# Mutating a minibinder against YmcA

The target is the cell fate regulator YmcA from Bacillales.

Target sequence: MEEKQERTFDYSSIIGQAKELATLIANSEEVERFKQAEKKISANARVQELIAKIKQKQKQIVKLEHSRRYEEVPVLEQEIDTLQDELDSIPIVLEFKQTQQDINELLQMVTSVIANKVSENIIVSTGGDPLYNETGYPKARPEGVSGCGSSGCGN

Starting binder: DDDDDDEKKRNKYLRILLIIIIILLIILIEVAEKMGGSDKSSSIKKKLKKMVDKAIKLLDKNQGNLNDDDVIEAMKSYRQSRRRFLNFLFFSR

The two are predicted to dock like this:
Amino acid sequence: MEEKQERTFDYSSIIGQAKELATLIANSEEVERFKQAEKKISANARVQELIAKIKQKQKQIVKLEHSRRYEEVPVLEQEIDTLQDELDSIPIVLEFKQTQQDINELLQMVTSVIANKVSENIIVSTGGDPLYNETGYPKARPEGVSGCGSSGCGN
Amino acid sequence: DDDDDDEKKRNKYLRILLIIIIILLIILIEVAEKMGGSDKSSSIKKKLKKMVDKAIKLLDKNQGNLNDDDVIEAMKSYRQSRRRFLNFLFFSR
């Protein structure tokens, strides 16, 4: 009675539903506000000049580190920090960052709704610890012990 | 009785979680397509599509038996890609 029959998982219906949901998200007010803010960013010469300077200096740091010329890196890092502070002071940059955060929050809400509807419970692999997911390694390792299909999994 | 059922329940929930990760990746791909007025959005979409393919292969290759670590890695990859996507538009490479 032990037969190892395995079928390729059929994703077509689930993928189709996910694409429909993604279209709704993509047409949201959050995404529209992002598009408008991105247009303001792209049209602002001062913002684009600052971004280009930061990118140029970041490339210089990579070249210096590759060439083992490490003593020049702190000066470039300080220059980047100054440019980044100037960039962060510009109102349309702050607006753009807010739109990015709003979309991240929308995506997190969608994640929570899907997880609650589909999973009867506990996110087993994370152990419910957001720091655990964020660090990428198991410092607060309750999972290392359980591996868990805990009692909550049975709901 | 209980041992077999517990293993099947654990595997079922890991598969569901991995499917949720695939759904989130697909959503991120479509959102990136709609949000990307820049040339760099196509690069991000290609990386995300590779992650979807990898996640689907995890579902198939293990023949329904998933390891917690594989699902954890998939979730980490999704979160990192979401962060890169949000930061990408200032410092696109």
């Amino acid at each position: 009675m032990e037969e190892k029959q395995e079928r390729t998982f059929d994703y077509s219906s689930i993928i189709g539903q996910a694409k429909e949901l993604a279209t709704l998200i993509a047409n949201s007010e959050e995404v529209e506000r992002f598009k408008q803010a991105e247009k303001k960013i792209s049209a602002n010469a001062r913002v684009q000049e600052l971004i280009a300077k930061i990118k140029q200096k970041q490339k210089q740091i990579v070249k210096l580190e590759h060439s083992r010329r490490y003593e020049e890196v702190p000066v470039l890092e300080q220059e980047i920090d100054t440019l980044q502070d100037e960039l962060d002071s510009i109102p349309i940059v702050l607006e753009f960052k807010q739109t990015q955060q709003d979309i991240n929050e929308l995506l997190q809400m969608v994640t929570s709704v899907i997880a609650n509807k589909v999973s009867e419970n506990i996110i087993v692999s994370t152990g419910g610890d957001p720091l655990y997911n964020e660090t990428g390694y198991p410092k607060a390792r309750p999972e290392g012990v359980s591996g868990c299909g805990s009692s909550g999994c049975g709901n | 009785d209980d041992d077999d059922d517990d293993e099947k329940k654990r595997n079922k929930y890991l598969r569901i979680l991995l499917i949720i990760i695939i759904i989130l990746l697909i959503i991120l791909i479509e959102v990136a397509e709609k949000m990307g007025g820049s040339d760099k959005s196509s690069s991000i979409k290609k990386k995300l599509k590779k992650m979807v393919d990898k996640a689907i292969k995890l579902l198939d290759k293990n023949q329904g038996n998933l390891n917690d670590d594989d699902v954890i890695e998939a979730m980490k990859s999704y979160r990192q890609s979401r962060r890169r996507f949000l930061n990408f538009l200032f410092f696109s490479r």

All structures here are predicted, and every binding outcome is computed from them rather than measured.

## Trial 1: Q63K

Q: The starting binder is the current lead. Its Q63 lies in a loop and has no steady contact with the target. What is the predicted consequence of Q63K for target engagement?

A: Probably no real change. The lysine finds no lasting partner either, which likely explains why the added charge matters so little. The pose shifts, and binder K34 gains a backbone hydrogen bond with target K35, but the current lead stays.

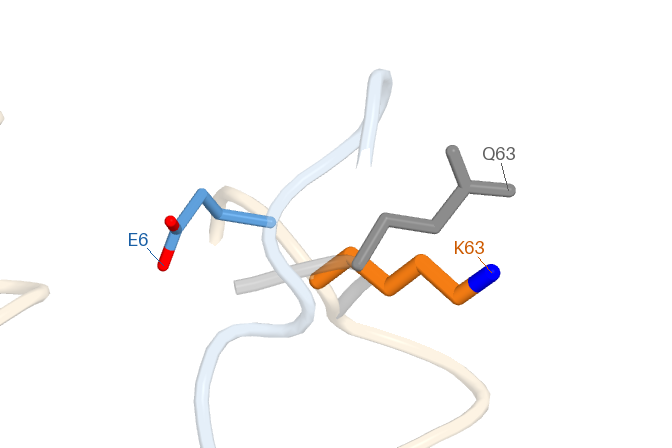
Binder mutation Q63K is shown with target E6, with the old side chain in gray, the new one in orange and the target in blue. Only one of the repeated predictions is pictured each time, with dashes for its possible hydrogen bonds; only those that persist from model to model count as bonds in the text.

## Trial 2: I16V

Q: Binder I16, in helix 1, packs against target V118. Does I16V improve complementarity at the interface?

A: No, predicted binding is essentially unchanged. In a shifted pose, the valine touches target V118 and I122. This nonpolar patch seems to tolerate a slightly shorter side chain without rewarding it, and I16 is retained.

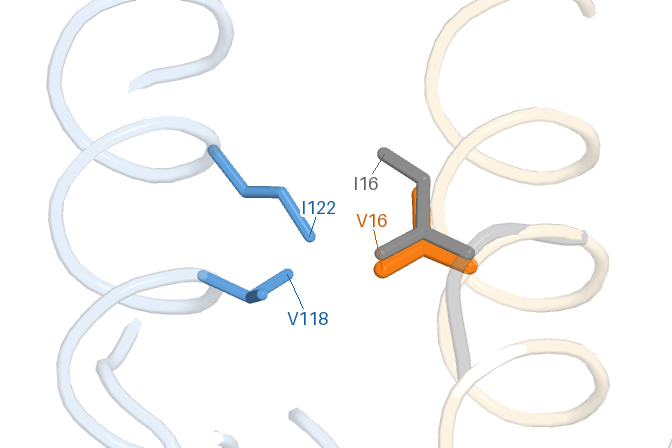
Binder mutation I16V is shown with target V118 and I122, with the old binder laid onto the new pose.

## Trial 3: I19L and E30A

Q: In binder helix 1, I19 rests on target F9 and I14, and E30 on target A22. What would you expect from applying I19L and E30A together?

A: Expect stronger binding, probably. L19 touches target Y11 and I14, while A30 stays on A22. The pose shifts: binder K34 now hydrogen-bonds to target N27 and meets target V31, though it nears the like-charged target K35, and some helix 1 packing is lost. Alanine favors helices and may suit a small nonpolar neighbor better than glutamate does, but neither mutation can be credited alone. Both enter the current lead.

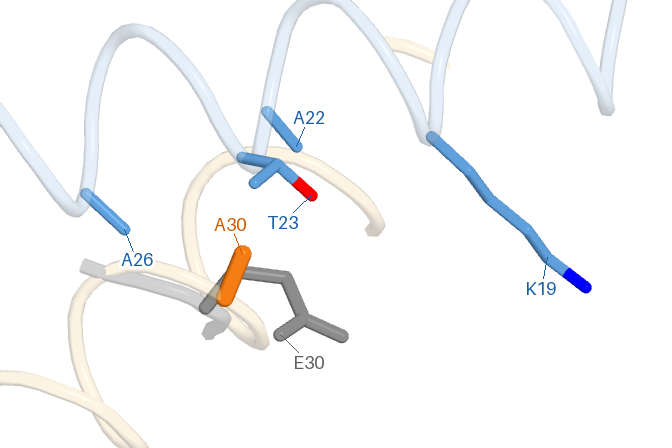
Binder mutation E30A is shown with target K19, A22, T23 and A26.

## Trial 4: I27V

Q: Binder I27, in helix 1, sits against target L21, A22 and I25. Would you say the I27V variant binds more tightly or more loosely than the current lead?

A: More loosely, according to the prediction. Valine keeps A22 and I25 but no longer reaches L21. Isoleucine's extra carbon probably helps fill this hydrophobic site, and gains elsewhere, including a hydrogen bond from binder R15 to target Y11, do not compensate. I27 stays.

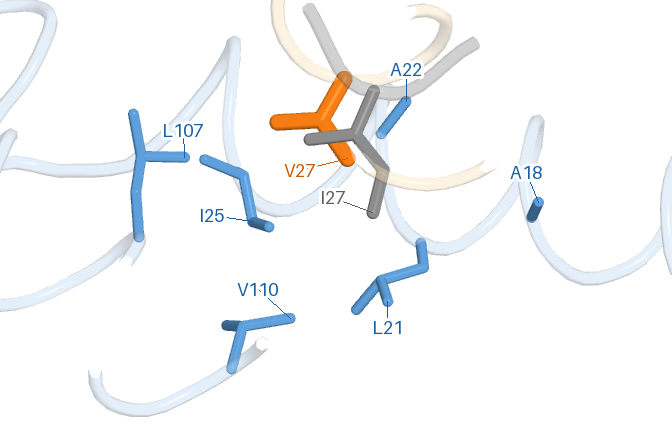
Binder mutation I27V is shown with target A18, L21, A22, I25, L107 and V110.

## Trial 5: F91Y

Q: Binder F91, in helix 3, touches target I51 and L87. Does F91Y give better affinity than the current lead has?

A: No, predicted affinity is about equal. The tyrosine gives up that packing, and a backbone hydrogen bond with target K55 appears. The changes may offset each other, or this position may simply contribute little. F91 is kept.

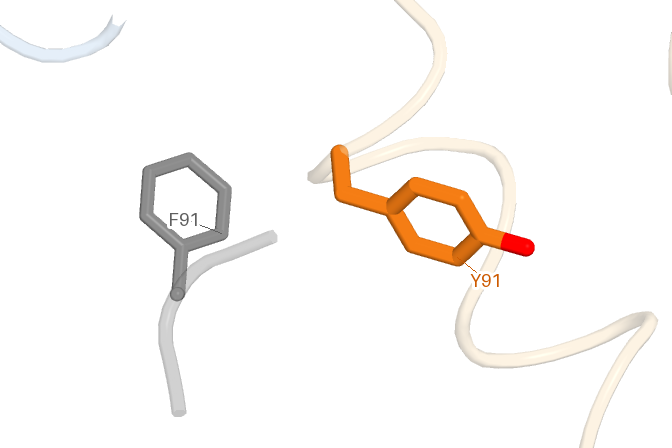
Binder mutation F91Y is shown with the old binder laid onto the new pose and no target residue close enough to draw.

## Trial 6: R82M

Q: Binder R82, in helix 3, leans on target L107. Weaker or stronger: the binder with R82M?

A: Weaker, as modelled. Methionine also leans on L107, so the contacts do not explain the drop. Arginine's polar tip, which hydrogen-bonds to target N104 in the starting design, may offer something methionine cannot. R82 remains.

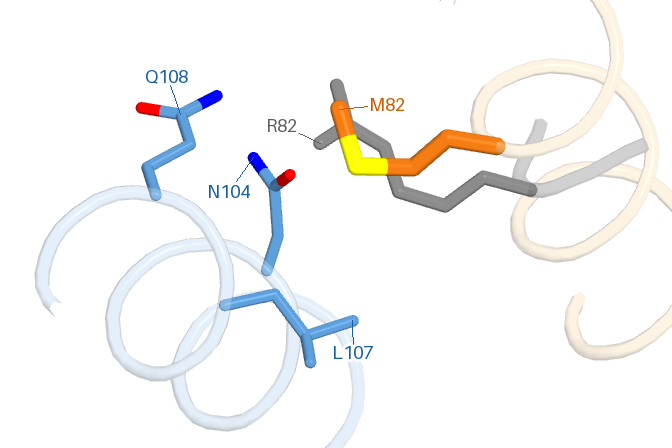
Binder mutation R82M is shown with target N104, L107 and Q108.

## Trial 7: I16V, I22F, V31N and R82L

Q: Binder I16 contacts target V118 and I122, and binder R82 contacts target L107. In helix 1, binder I22 only grazes target I15, while binder V31 brushes target I25, A26, V31 and L107. What is the predicted consequence of combining I16V, I22F, V31N and R82L?

A: Probably much weaker engagement. The variant cannot be placed reliably on the target, so its contacts are unknown. I16V alone makes little difference in trial 2, which points toward the others. Placing polar asparagine among nonpolar residues and removing the arginine are plausible costs, but neither is isolated here. All four mutations are dropped.

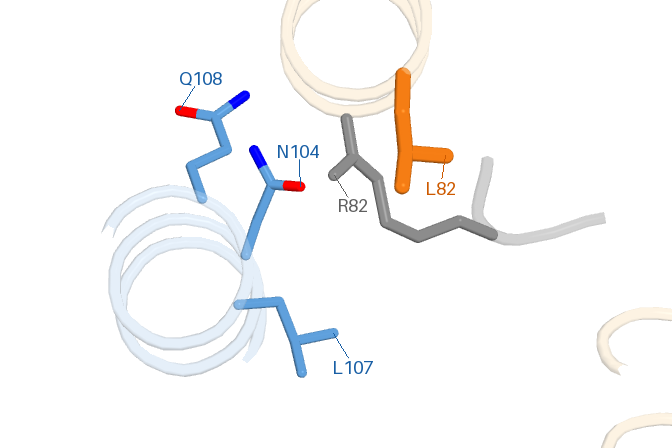
Binder mutation R82L is shown with target N104, L107 and Q108, with the variant laid onto the earlier design's pose.

## Trial 8: L24M, R79E, N87D and L89P

Q: Binder L24, in helix 1, packs against target T111. In binder helix 3, R79 has no stable partner, N87 lightly touches target Q100, and L89 rests on target F96. Do L24M, R79E, N87D and L89P together improve complementarity?

A: Yes, predicted binding improves. M24 spreads across target L107, V110 and T111, and D87 hydrogen-bonds to target Q100. Neither E79 nor P89 makes a steady contact in this model. As the pose shifts, binder L17 meets target Y132, while binder I20 leaves target V118. Methionine's flexible reach and aspartate's hydrogen bond are plausible contributors, though their effects cannot be separated. All four mutations join the current lead.

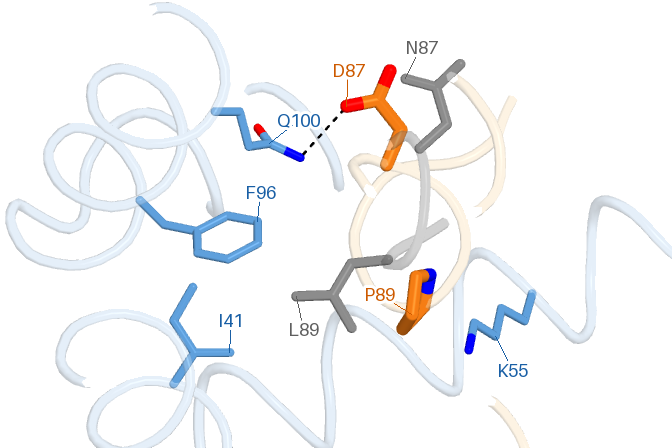
Binder mutations L89P and N87D are shown with target I41, K55, F96 and Q100.

## Trial 9: I16M, R82T, F90L and R93F

Q: Binder I16 touches target V118 and I122. Binder R82 now hydrogen-bonds to target N104 as well as lying on L107. Binder F90, in helix 3, nestles against target I41, I51 and F96, and the binder's terminal R93 skims target Q58. What would you expect from I16M, R82T, F90L and R93F?

A: Expect weaker binding, likely. The pose shifts, with M16 keeping the same partners and F93 reaching target E38. However, T82 loses its hold on the target, and L90 retains only F96. The shorter side chains at 82 and 90 are the likeliest causes, although neither is tested alone. The current lead stands.

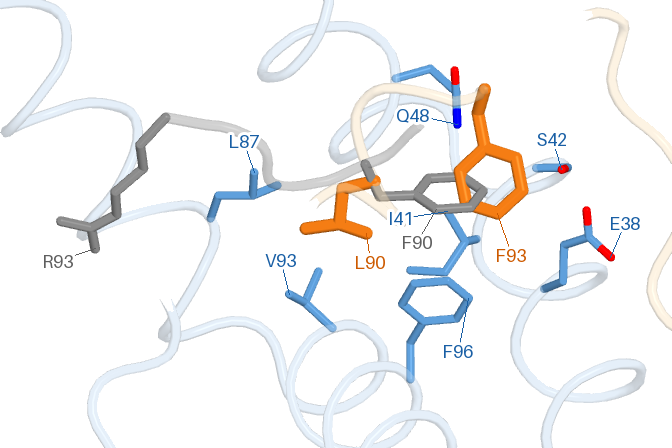
Binder mutations F90L and R93F are shown with target E38, I41, S42, Q48, L87, V93 and F96.

## Trial 10: R82D and L86N

Q: Binder R82 engages target N104 and L107. One helical turn along, binder L86 packs against target F34, I103 and N104 and forms a backbone hydrogen bond with Q100. Would you say the variant with R82D and L86N binds more tightly or more loosely than the current lead?

A: Far more loosely, by prediction. In the shifted pose, D82 has no lasting contact and N86 only grazes N104. Short polar side chains probably cannot cover the nonpolar surface formed by target F34, I103 and L107. How the loss divides between the mutations is unknown, and neither is kept.

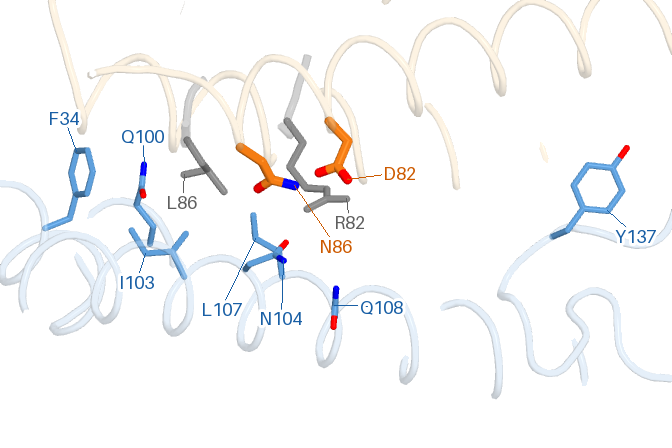
Binder mutations L86N and R82D are shown with target F34, Q100, I103, N104, L107, Q108 and Y137.

## Trial 11: K34W and L86I

Q: Binder K34, in helix 1, lies across target A26 and V31, hydrogen-bonds to N27 and has a backbone hydrogen bond with K35. Binder L86 engages target F34, Q100, I103 and N104. Do K34W and L86I give better affinity than the current lead has?

A: No, predicted affinity is far poorer, and no dependable pose emerges. Tryptophan may be too bulky and rigid to replace lysine, while isoleucine branches closer to the backbone than leucine and may fit its site badly. Either or both could be responsible, and both are discarded.

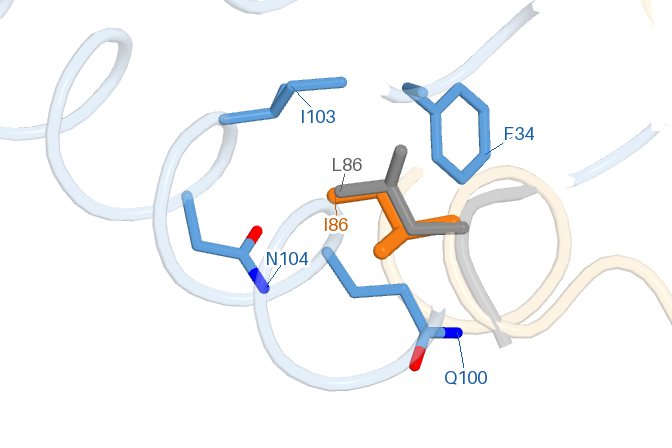
Binder mutation L86I is shown with target F34, Q100, I103 and N104, with the variant laid onto the earlier design's pose.

## Trial 12: I20F and S92G

Q: Binder I20, in helix 1, rests on target I114 and A115. Binder S92, at the end of helix 3, brushes target Q58. Weaker or stronger: the binder with I20F and S92G?

A: Weaker, in the model. F20 adds target T111 to its partners, and G92 has no steady contact. The pose moves, separating binder Y13, L17 and M24 from target L131, Y132 and L107, respectively. The ring may displace its neighbors, though glycine could also loosen the helix end. The current lead is unchanged.

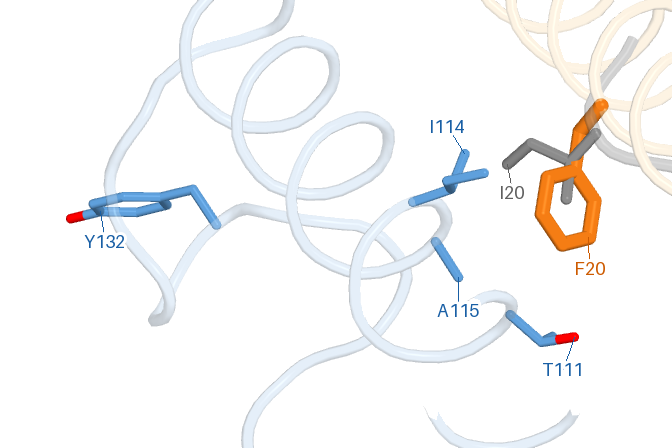
Binder mutation I20F is shown with target T111, I114, A115 and Y132.

## Trial 13: M35R

Q: Binder M35, in helix 1, packs against target F34, K35 and E38. What is the predicted consequence of M35R for target engagement?

A: Probably weaker engagement. Arginine keeps F34 and forms a salt bridge with E38, but loses contact with target K35. The new charge pair apparently does not make up for methionine's nonpolar fit, so M35 stays.

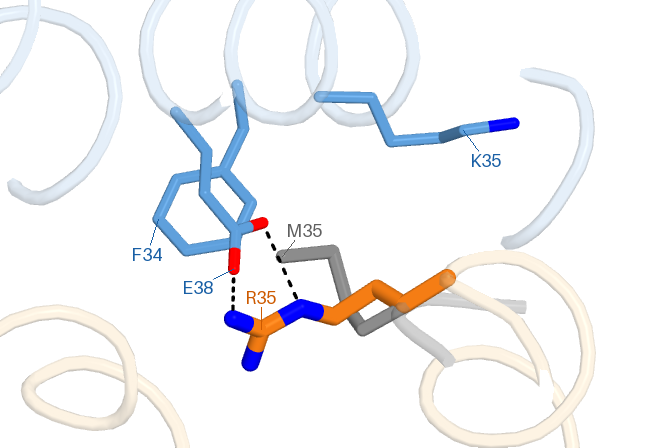
Binder mutation M35R is shown with target F34, K35 and E38.

## Trial 14: M35Y

Q: Binder M35 still lies against target F34, K35 and E38. Does M35Y improve complementarity?

A: No, predicted binding worsens greatly. Tyrosine touches F34 and E38 but, like arginine, misses target K35. Elsewhere, binder K9 gains a hydrogen bond to the backbone of target T126, and binder F91 meets target I54. The contacts do not account for so large a drop, but both substitutions suggest that the site prefers a slim, flexible, uncharged side chain. M35 is retained.

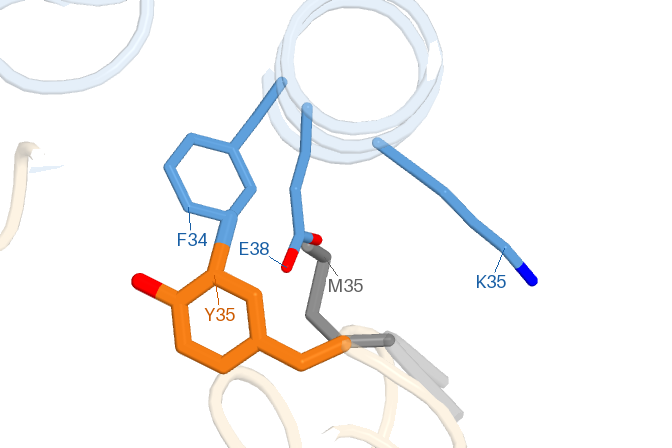
Binder mutation M35Y is shown with target F34, K35 and E38.

## Trial 15: I26R

Q: Binder I26, in helix 1, contacts target A18 and K19. What would you expect from I26R?

A: Expect weaker binding, likely. Arginine trades A18 for target I15 and brings its positive charge close to that of K19. The pose shifts, pulling binder L19 off target I14 and binder L86 off target F34. Repulsion and lost packing probably both contribute, and I26 remains.

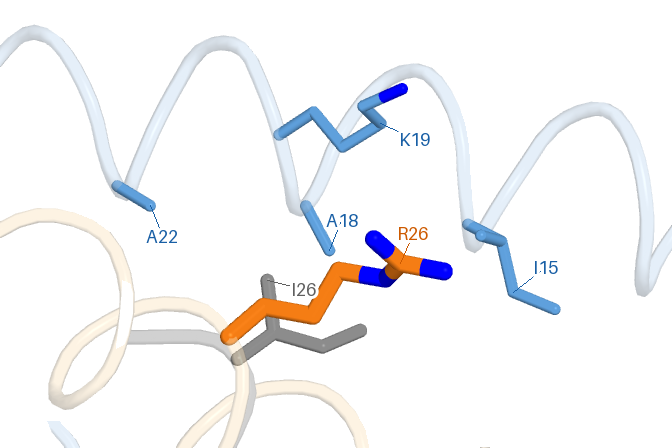
Binder mutation I26R is shown with target I15, A18, K19 and A22.

## Trial 16: V31I

Q: Binder V31, in helix 1, touches the target's own V31. Would you say the V31I variant binds more tightly or more loosely than the current lead?

A: More tightly, as computed. Isoleucine keeps target V31 and also reaches target I25, although binder F91 loses target L87. The extra carbon probably fills spare hydrophobic space, the reverse of shortening binder I27. V31I is carried forward.

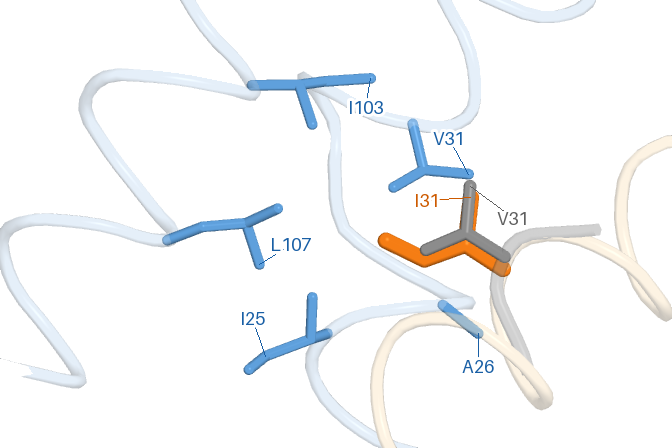
Binder mutation V31I is shown with target I25, A26, V31, I103 and L107.

## The final design

The best design overall carries I19L, L24M, E30A, V31I, R79E, N87D and L89P. Its interface is modelled with confidence, and it is predicted to bind far better than the starting binder.

Final binder: DDDDDDEKKRNKYLRILLLIIIIMLIILIAIAEKMGGSDKSSSIKKKLKKMVDKAIKLLDKNQGNLNDDDVIEAMKSYEQSRRRFLDFPFFSR

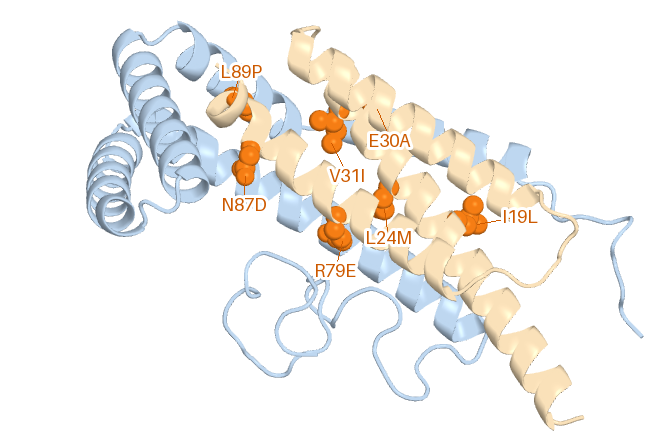
The whole final complex is shown with the target in pale blue, the binder in pale orange and the side chains that differ from the start as orange spheres.

## What this target wants

The predictions favor a long, mostly aliphatic face on binder helix 1. Binder I16, I20 and M24 cover the target's helical surface from L107 to I122, while L19, I23, I26, I27 and A30 follow the target from Y11 to I25. Isoleucine does better than valine at both 27 and 31, whereas 16 tolerates either. Binder K34 supplies a hydrogen bond to target N27, and methionine is the best residue tried at 35.

On helix 3, the predictions favor keeping R82, which combines a hydrogen bond to target N104 with packing on L107. The favored design also places L86 against target F34 and I103, D87 beside target Q100, and aromatic F90 against target I41 and F96. Support for these last three comes only from combined mutations.

The models argue against positive charge at binder 26, arginine or tyrosine at 35, and replacing R82. Less certainly, they disfavor large rings at 20 and 34 and small polar residues at 31 and 86. Throughout, they appear to reward nonpolar side chains sized to their sites, and a new salt bridge or extra contact does not guarantee stronger predicted binding.